# Fitting a helical minibinder to the KH domain of a PRP5/DDX46/KHDC4 family protein

The chosen site on this ATP-dependent RNA helicase PRP5/DDX46/KHDC4 KH domain-containing protein posed a mixed chemical problem. Tryptophan, phenylalanine and leucine offered greasy surface, but they lay among arginine, lysine and threonine, so a binder had to cover the nonpolar groups while accommodating their charged and polar neighbors.

Target sequence: MGEHYEGELEINDFPLNARWKVTHKETLGPISEWTGAAITTRGQFFPSGKVPGPGDRKLYLFIQGPTEQSVNRAKAELKRVLEDITNPN

Starting binder, 90 residues: NPGASRRETFRLSRRGMRELRRLLQEAMEGFDLDDEEKRHFEAIIEKLVRQFRRSGRVTVDQEDFRNLPDQYRNLAFNFTVEIIALLLAQ

Predicted complex (target, then binder):
């Protein structure tokens, strides 16, 4: 068995509705299922003008998969969801 | 949490409070929380309902979210404040 692959996607600065959608099981579950990647929410949300304290990180999605492609596919799909919500025109 | 703790007070209509409660319950179910963590979130919601029944106002206190997992604590607090602001803007 090879090493697990990891990726991160910072989501802190996206608008409320985008951050909301990509932190919910209803969004993450299907993406995890078809990509084979596990996606978990980590860090903490910091509003505009606030910075993380020592040891804290801005809100991000942590992505783990059995292959680099699994992680890359999940990251790409999460980016697509965020972009669709942020730029719905 | 020093320096990050906030309290926000809002006046809501009865319809606004019902919608807030519904949205927060949907939020709670959307997060990856165990049963005890859900009970903590439910207690926050019920505190807001009690405040509303007493005075027509809700105070969202960041300290009340302290027992949620770190990744959800500030997210849930800020979501609550932001959703109230959206309901009031309608």
């Amino acid at each position: 068995m090879g090493e697990h692959y990891e990726g991160e996607l910072e989501i802190n600065d996206f608008p409320l509705n985008a951050r909301w959608k990509v932190t919910h099981k209803e969004t993450l579950g299907p993406i995890s299922e078809w990509t084979g990647a596990a996606i978990t929410t980590r860090g903490q949300f910091f509003p505009s003008g606030k910075v993380p304290g020592p040891g804290d990180r801005k809100l991000y999605l942590f992505i783990q998969g059995p292959t680099e492609q699994s992680v890359n596919r999940a990251k790409a799909e999460l980016k697509r969801v965020l972009e669709d919500i942020t730029n719905p025109n | 949490n020093p320096g990050a703790s906030r309290r926000e007070t809002f006046r809501l209509s009865r319809r606004g409070m019902r919608e807030l409660r519904r949205l927060l319950q949907e939020a709670m179910e959307g997060f990856d929380l165990d049963d005890e963590e859900k009970r903590h979130f439910e207690a926050i919601i019920e505190k807001l309902v009690r405040q509303f029944r007493r005075s027509g106002r809700v105070t969202v206190d960041q300290e009340d979210f302290r027992n949620l997992p770190d990744q959800y604590r500030n997210l849930a607090f800020n979501f609550t404040v932001e959703i109230i602001a959206l309901l009031l803007a309608q």

All structures and effects of sequence changes came from computational predictions rather than measurements. Each variant was built on the template, meaning the best design up to that point, and compared with it.

At the start, binder helix 1 and the following loop lay against target W20, H24 and K25. Binder helix 3 ran across target L16, R19, W20 and T23, all helical, and reached strand residue T41 and loop residue F45.

## Helices 1 and 3 around the target's tryptophan

Grafting A27L and F31W onto the starting design greatly improved its predicted grip. In helix 1, L27 met target W20 as alanine had, with more hydrocarbon to offer the indole ring. In the loop, F31 had rested on target W20 and H24, whereas W31 only grazed T23 and K25. The binder shifted: its N74, F79 and E82 picked up target Q44, R19 and F45, respectively, its Q71 left T41 and R42, and its K38 moved away from the like-charged K25. Neither substitution could be credited alone, and both entered the template.

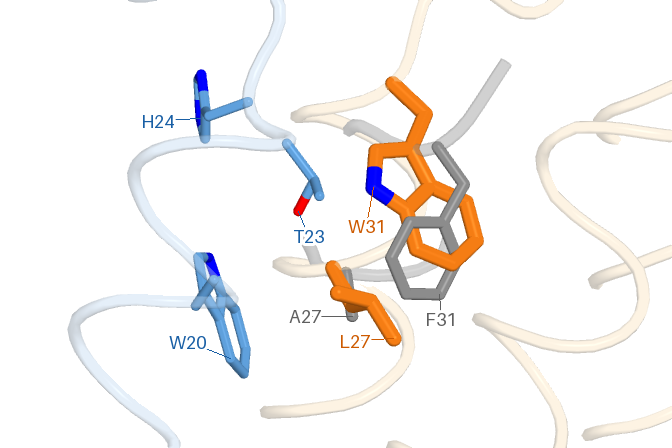
Binder substitutions A27L and F31W near target W20, T23 and H24, with old side chains in gray, new ones in orange and target residues in blue. Each close-up shows one of several predicted models, with close polar atoms joined by dashes; the text follows the consensus of the predictions, so the two can differ.

The modelled interaction between the target and the E26P/L75K variant suffered badly. Binder E26 had only brushed target W20, while L75 in helix 3 had nestled against T23 and L59. The variant could not be placed reliably. Proline may have distorted helix 1, or lysine may have brought charge into a nonpolar contact.

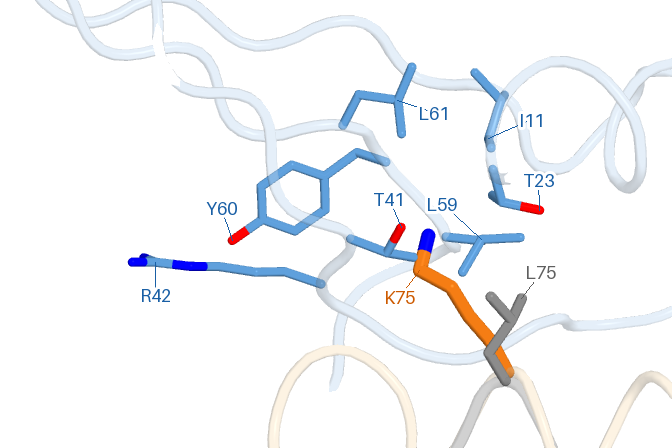
L75K overlaid on the template's pose, among target residues including T23, T41 and L59.

With E26Q and E82K introduced, binding was predicted to weaken sharply. Again no dependable arrangement emerged. Binder E82 had formed a salt bridge with target R19 while lying against L16 and F45. Lysine would turn that attraction into repulsion, a likelier cause than the change at peripheral E26, although the two were not separated.

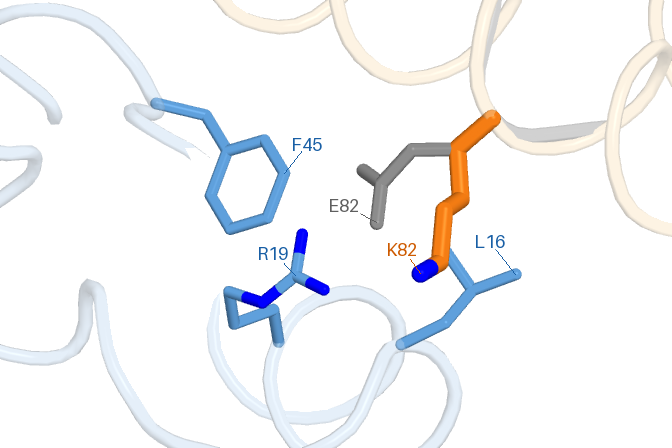
E82K overlaid on the template's pose beside target L16, R19 and F45.

Adding G16Q and F79M left the template's computed grip about the same. Binder position 16 had no consistent partner before or after. M79 covered target L16, R19 and W20 as phenylalanine had, suggesting that a long, flexible nonpolar chain could stand in for the ring here. Binder Q71 regained target T41, but K38 returned to the vicinity of K25. The template was retained.

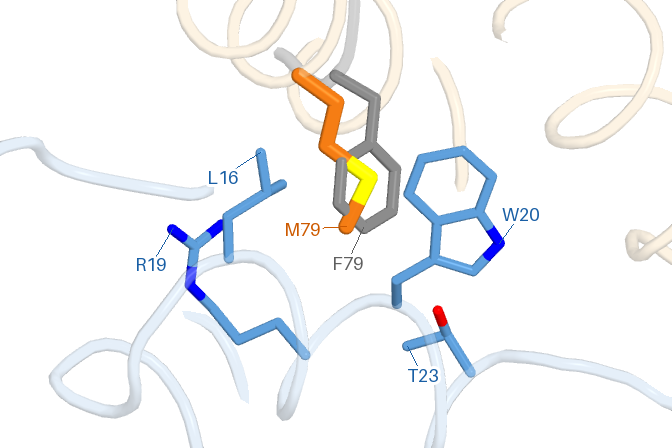
F79M with target L16, R19, W20 and T23.

The predicted interaction with the L27F variant suffered heavily. Phenylalanine still lay against target W20, but the binder moved. The rigid ring probably did not fit the space that leucine had occupied, despite the general affinity of aromatic rings for each other.

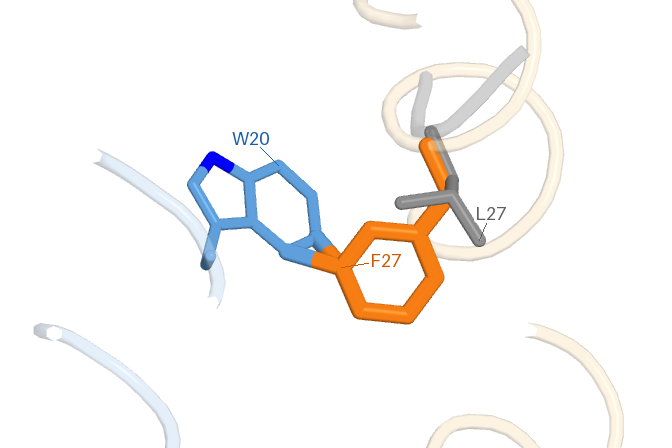
L27F beside target W20.

Once L23E and D32E were introduced, binding was expected to weaken. Binder position 23 skimmed target W20 with either side chain, while loop residue E32 leaned on target K25 more than aspartate had. Any benefit from approaching that lysine may have been outweighed by replacing a nonpolar helix residue with a charge near the indole.

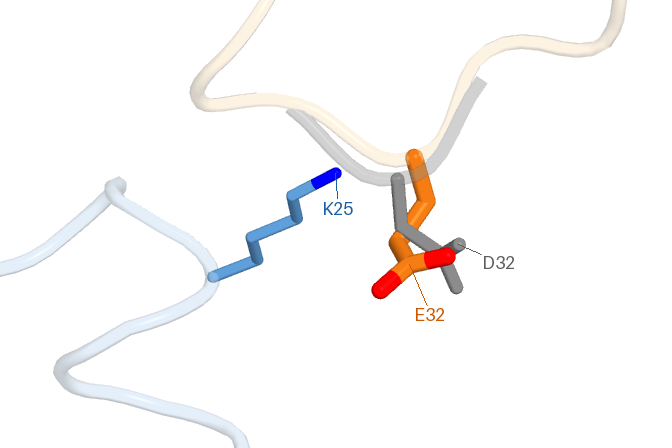
D32E beside target K25.

## Helix 3 against the target's threonines

Placing L75F on the template greatly loosened its modelled grip. F75 kept leucine's partners, target T23 and L59, and binder N78 even gained a hydrogen bond to the backbone of target F45. These contacts did not explain the loss, though a flat, bulky ring may have suited the space poorly.

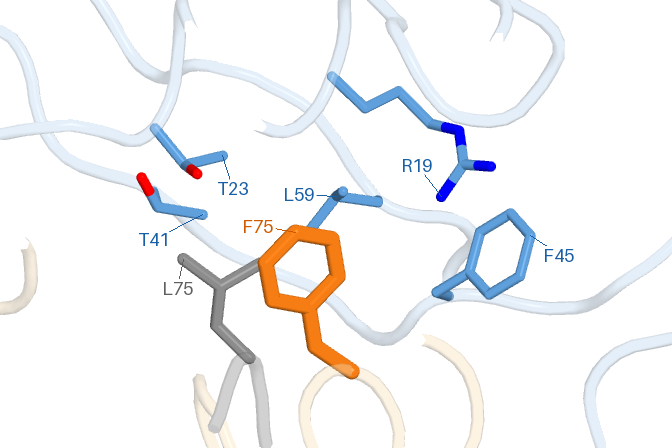
L75F among target R19, T23, T41, F45 and L59.

The computed interaction with the L75H/F79L variant also suffered badly. H75 gave up target L59, settled against R19, T23 and T41, and hydrogen-bonded to T23 and the R19 backbone, while its own backbone bonded to T41. The smaller L79 kept target W20 but lost L16 and R19. Binder N78 took over target Q44 from N74 and bonded to the F45 backbone. The new polar contacts apparently could not repay the lost nonpolar coverage.

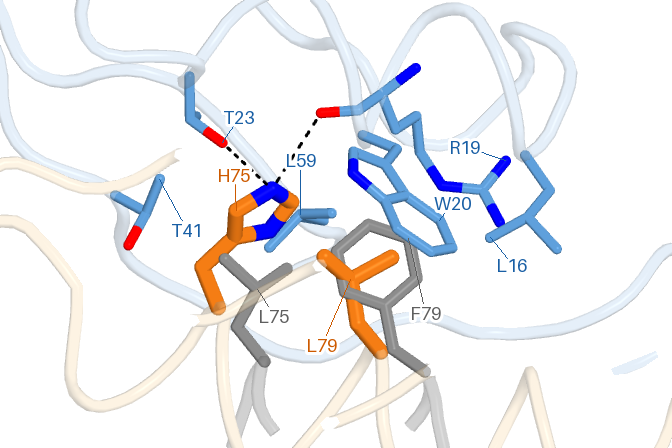
L75H and F79L with target L16, R19, W20, T23, T41 and L59.

## Helix 2 and the flanking helices

With E37D and I44A introduced, binding was predicted to improve. Neither helix 2 position engaged the target consistently, before or after, so direct contacts offered no explanation. The smaller side chains may have altered how the binder's helices settled together. Both substitutions were carried forward.

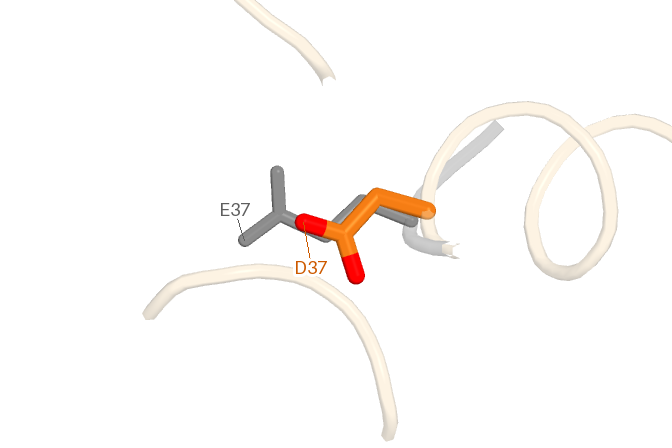
E37D, with no target residue near enough to be drawn.

Grafting L23I and E82D onto this new template loosened its predicted grip considerably. Binder L23 now rested on target W20, as did its replacement. D82 preserved the salt bridge to target R19 and the contact with L16 but no longer reached F45, and binder I83 lost W20. Glutamate's extra methylene may have mattered alongside its charge, although the branched isoleucine could also have disturbed helix packing.

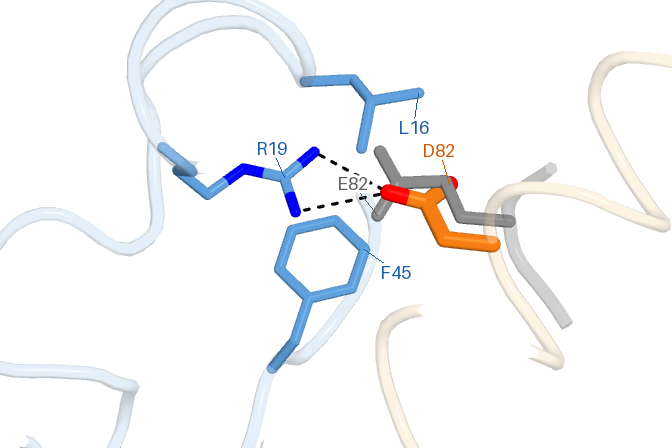
E82D with target L16, R19 and F45.

The modelled interaction with the E26D/F79M variant suffered. D26 grazed target H24 as well as W20, and M79 kept L16 and W20 but lost R19. The binder shifted, separating its L75 from target T23 and T41 and its Q71 from T40. Binder K38 approached target K25, and N74 bonded to the F45 backbone. Since F79M had been tolerated earlier, E26D or the changed template may have been responsible.

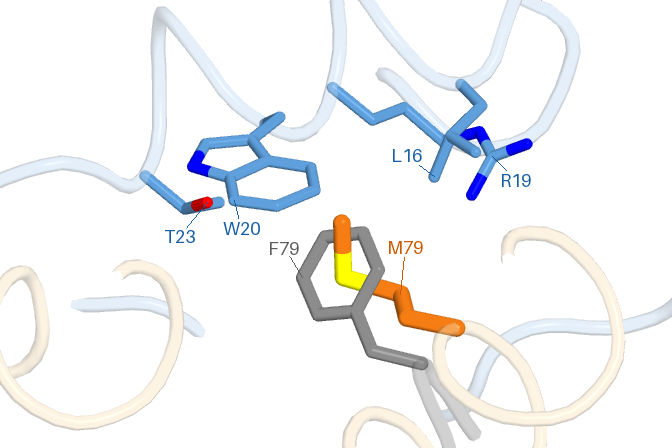
F79M in this variant, shown with target L16, R19, W20 and T23.

## The target's strand, phenylalanine loop and neighboring helix

When N78S was introduced alone, binding was predicted to improve. Serine in helix 3 lay against target F45 just as asparagine had. No new partner accounted for the gain, but a smaller side chain may have let the helix sit more comfortably against that loop. N78S joined the template.

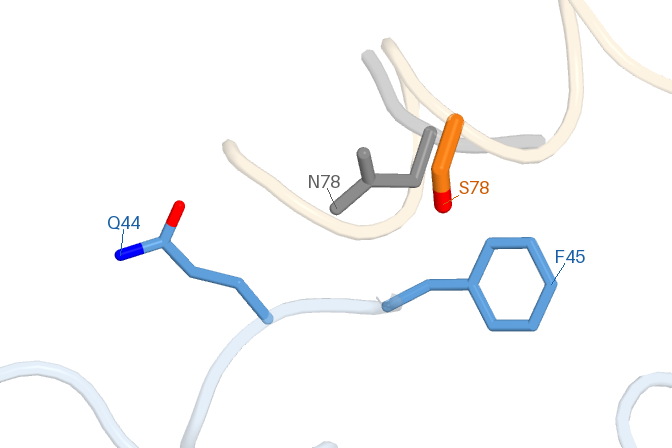
N78S beside target Q44 and F45.

Adding Q71N loosened the template's computed grip. Binder Q71 had lain against target T40 and hydrogen-bonded through its side chain to the T41 backbone. N71 lost both interactions and bonded to T41 through its own backbone instead. The same amide, one methylene shorter, apparently lacked the reach.

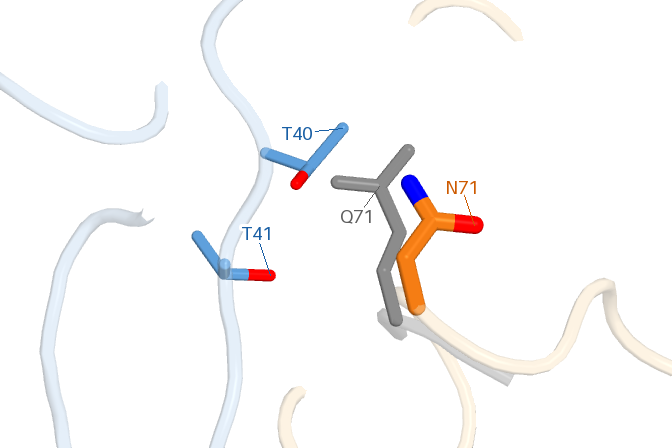
Q71N beside target T40 and T41.

The predicted interaction with the R6Y variant was essentially unaffected. Binder loop residue R6 had only brushed target Q44, and tyrosine found no lasting partner, consistent with a peripheral position. The substitution was not kept.

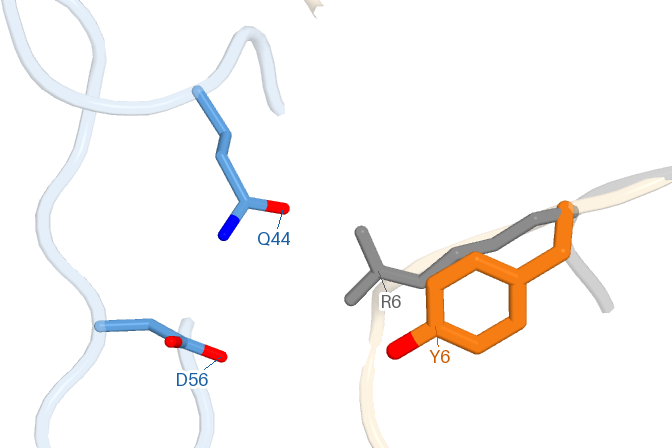
R6Y near target Q44 and D56.

With E26D and L75M introduced, binding was expected to weaken. Binder position 26 still only skimmed target W20, while M75 kept T23 and T41 but lost L59. Leucine's branched tip may have filled this spot better. However, E26D had now appeared in two weaker variants, and aspartate's poor helix propensity could also have contributed.

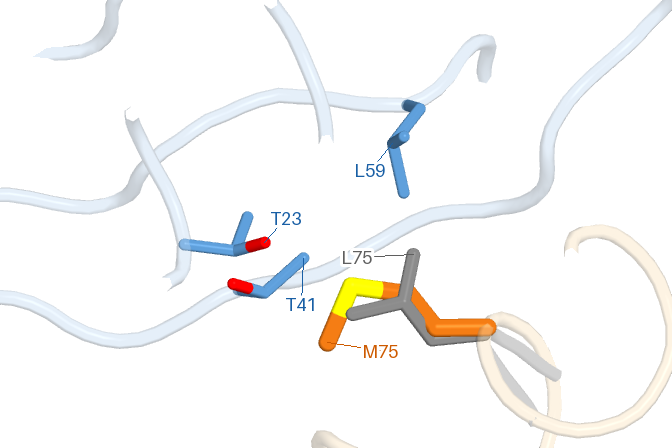
L75M with target T23, T41 and L59.

Grafting E29D and Q71L onto the template greatly loosened its modelled grip. Binder position 29 kept its backbone hydrogen bond to target K25. L71 rested on target T41 but lost T40 and, lacking an amide, could not hydrogen-bond to the strand through its side chain. That fitted the Q71N result, although E29D may have shared the cost.

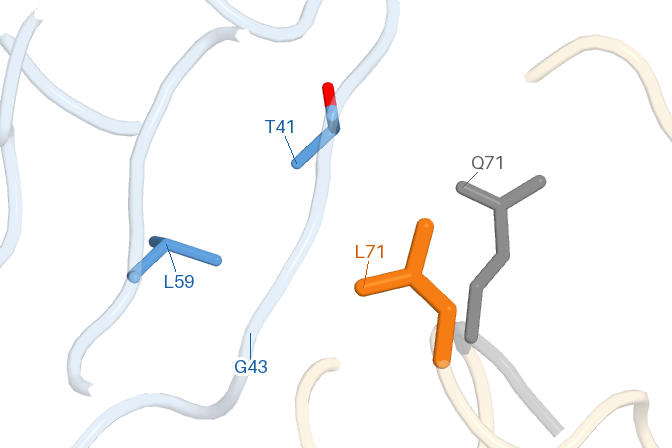
Q71L near target T41, G43 and L59, with the previous binder overlaid on the new pose.

The computed interaction with the S78I/E82N variant suffered heavily. I78 touched target Q44 as well as F45, while binder N74 lost Q44. N82 kept target L16 and F45 but reduced the R19 salt bridge to a hydrogen bond. Crowding at position 78 and lost charge at position 82 were both plausible causes.

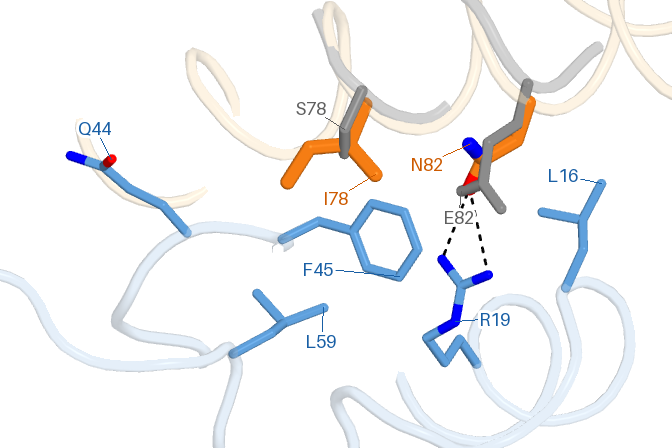
S78I and E82N with target L16, R19, Q44, F45 and L59.

When L27Q was introduced, binding was predicted to weaken. Glutamine stayed against target W20, but its polar amide was probably a poorer partner for the indole than leucine's hydrocarbon. Together with L27F, this suggested that both shape and nonpolar character counted here.

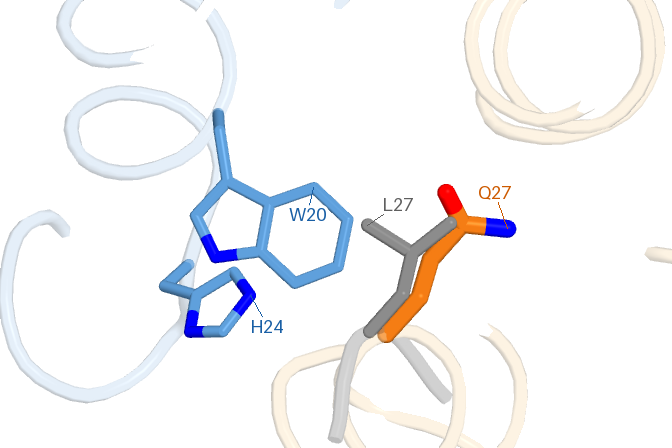
L27Q near target W20 and H24.

## The assembled interface

The best design was the N78S variant, which also carried A27L, F31W, E37D and I44A. It had a confidently modelled interface and far stronger predicted binding than the starting design.

Final binder: NPGASRRETFRLSRRGMRELRRLLQELMEGWDLDDEDKRHFEAAIEKLVRQFRRSGRVTVDQEDFRNLPDQYRNLAFSFTVEIIALLLAQ

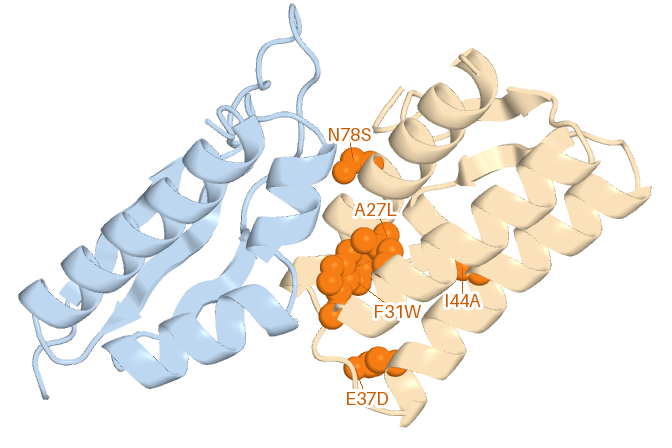
The whole final complex, with the target in pale blue, the binder in pale orange and side chains that differ from the start as orange spheres.

## What this target wanted

The predictions favored nonpolar cover for target W20, supplied by binder L23, L27, F79 and I83. Leucine suited position 27 better than an aromatic or polar residue. Phenylalanine at 79 also spanned target L16 and R19, with methionine tolerated in only one of two settings. Leucine was preferred at 75, against target T23, T41 and L59, where every variant with a charged, aromatic or unbranched replacement fared worse.

Around these contacts, the models favored polar side chains of the proper length: glutamine at 71 to reach the target T41 backbone, glutamate at 82 to pair with R19 while touching L16 and F45, and a small serine at 78 beside F45. Binder E29 and G30 held target K25 through backbone hydrogen bonds, while the like charge of binder K38 remained nearby. W31, D37 and A44 arrived in favorable pairs, so their individual value stayed unknown.

The predictions argued against extra bulk at 27, 75 and 78, a shorter or nonpolar side chain at 71, and shortening, neutralizing or reversing the acid at 82, though several of these warnings rested on paired substitutions.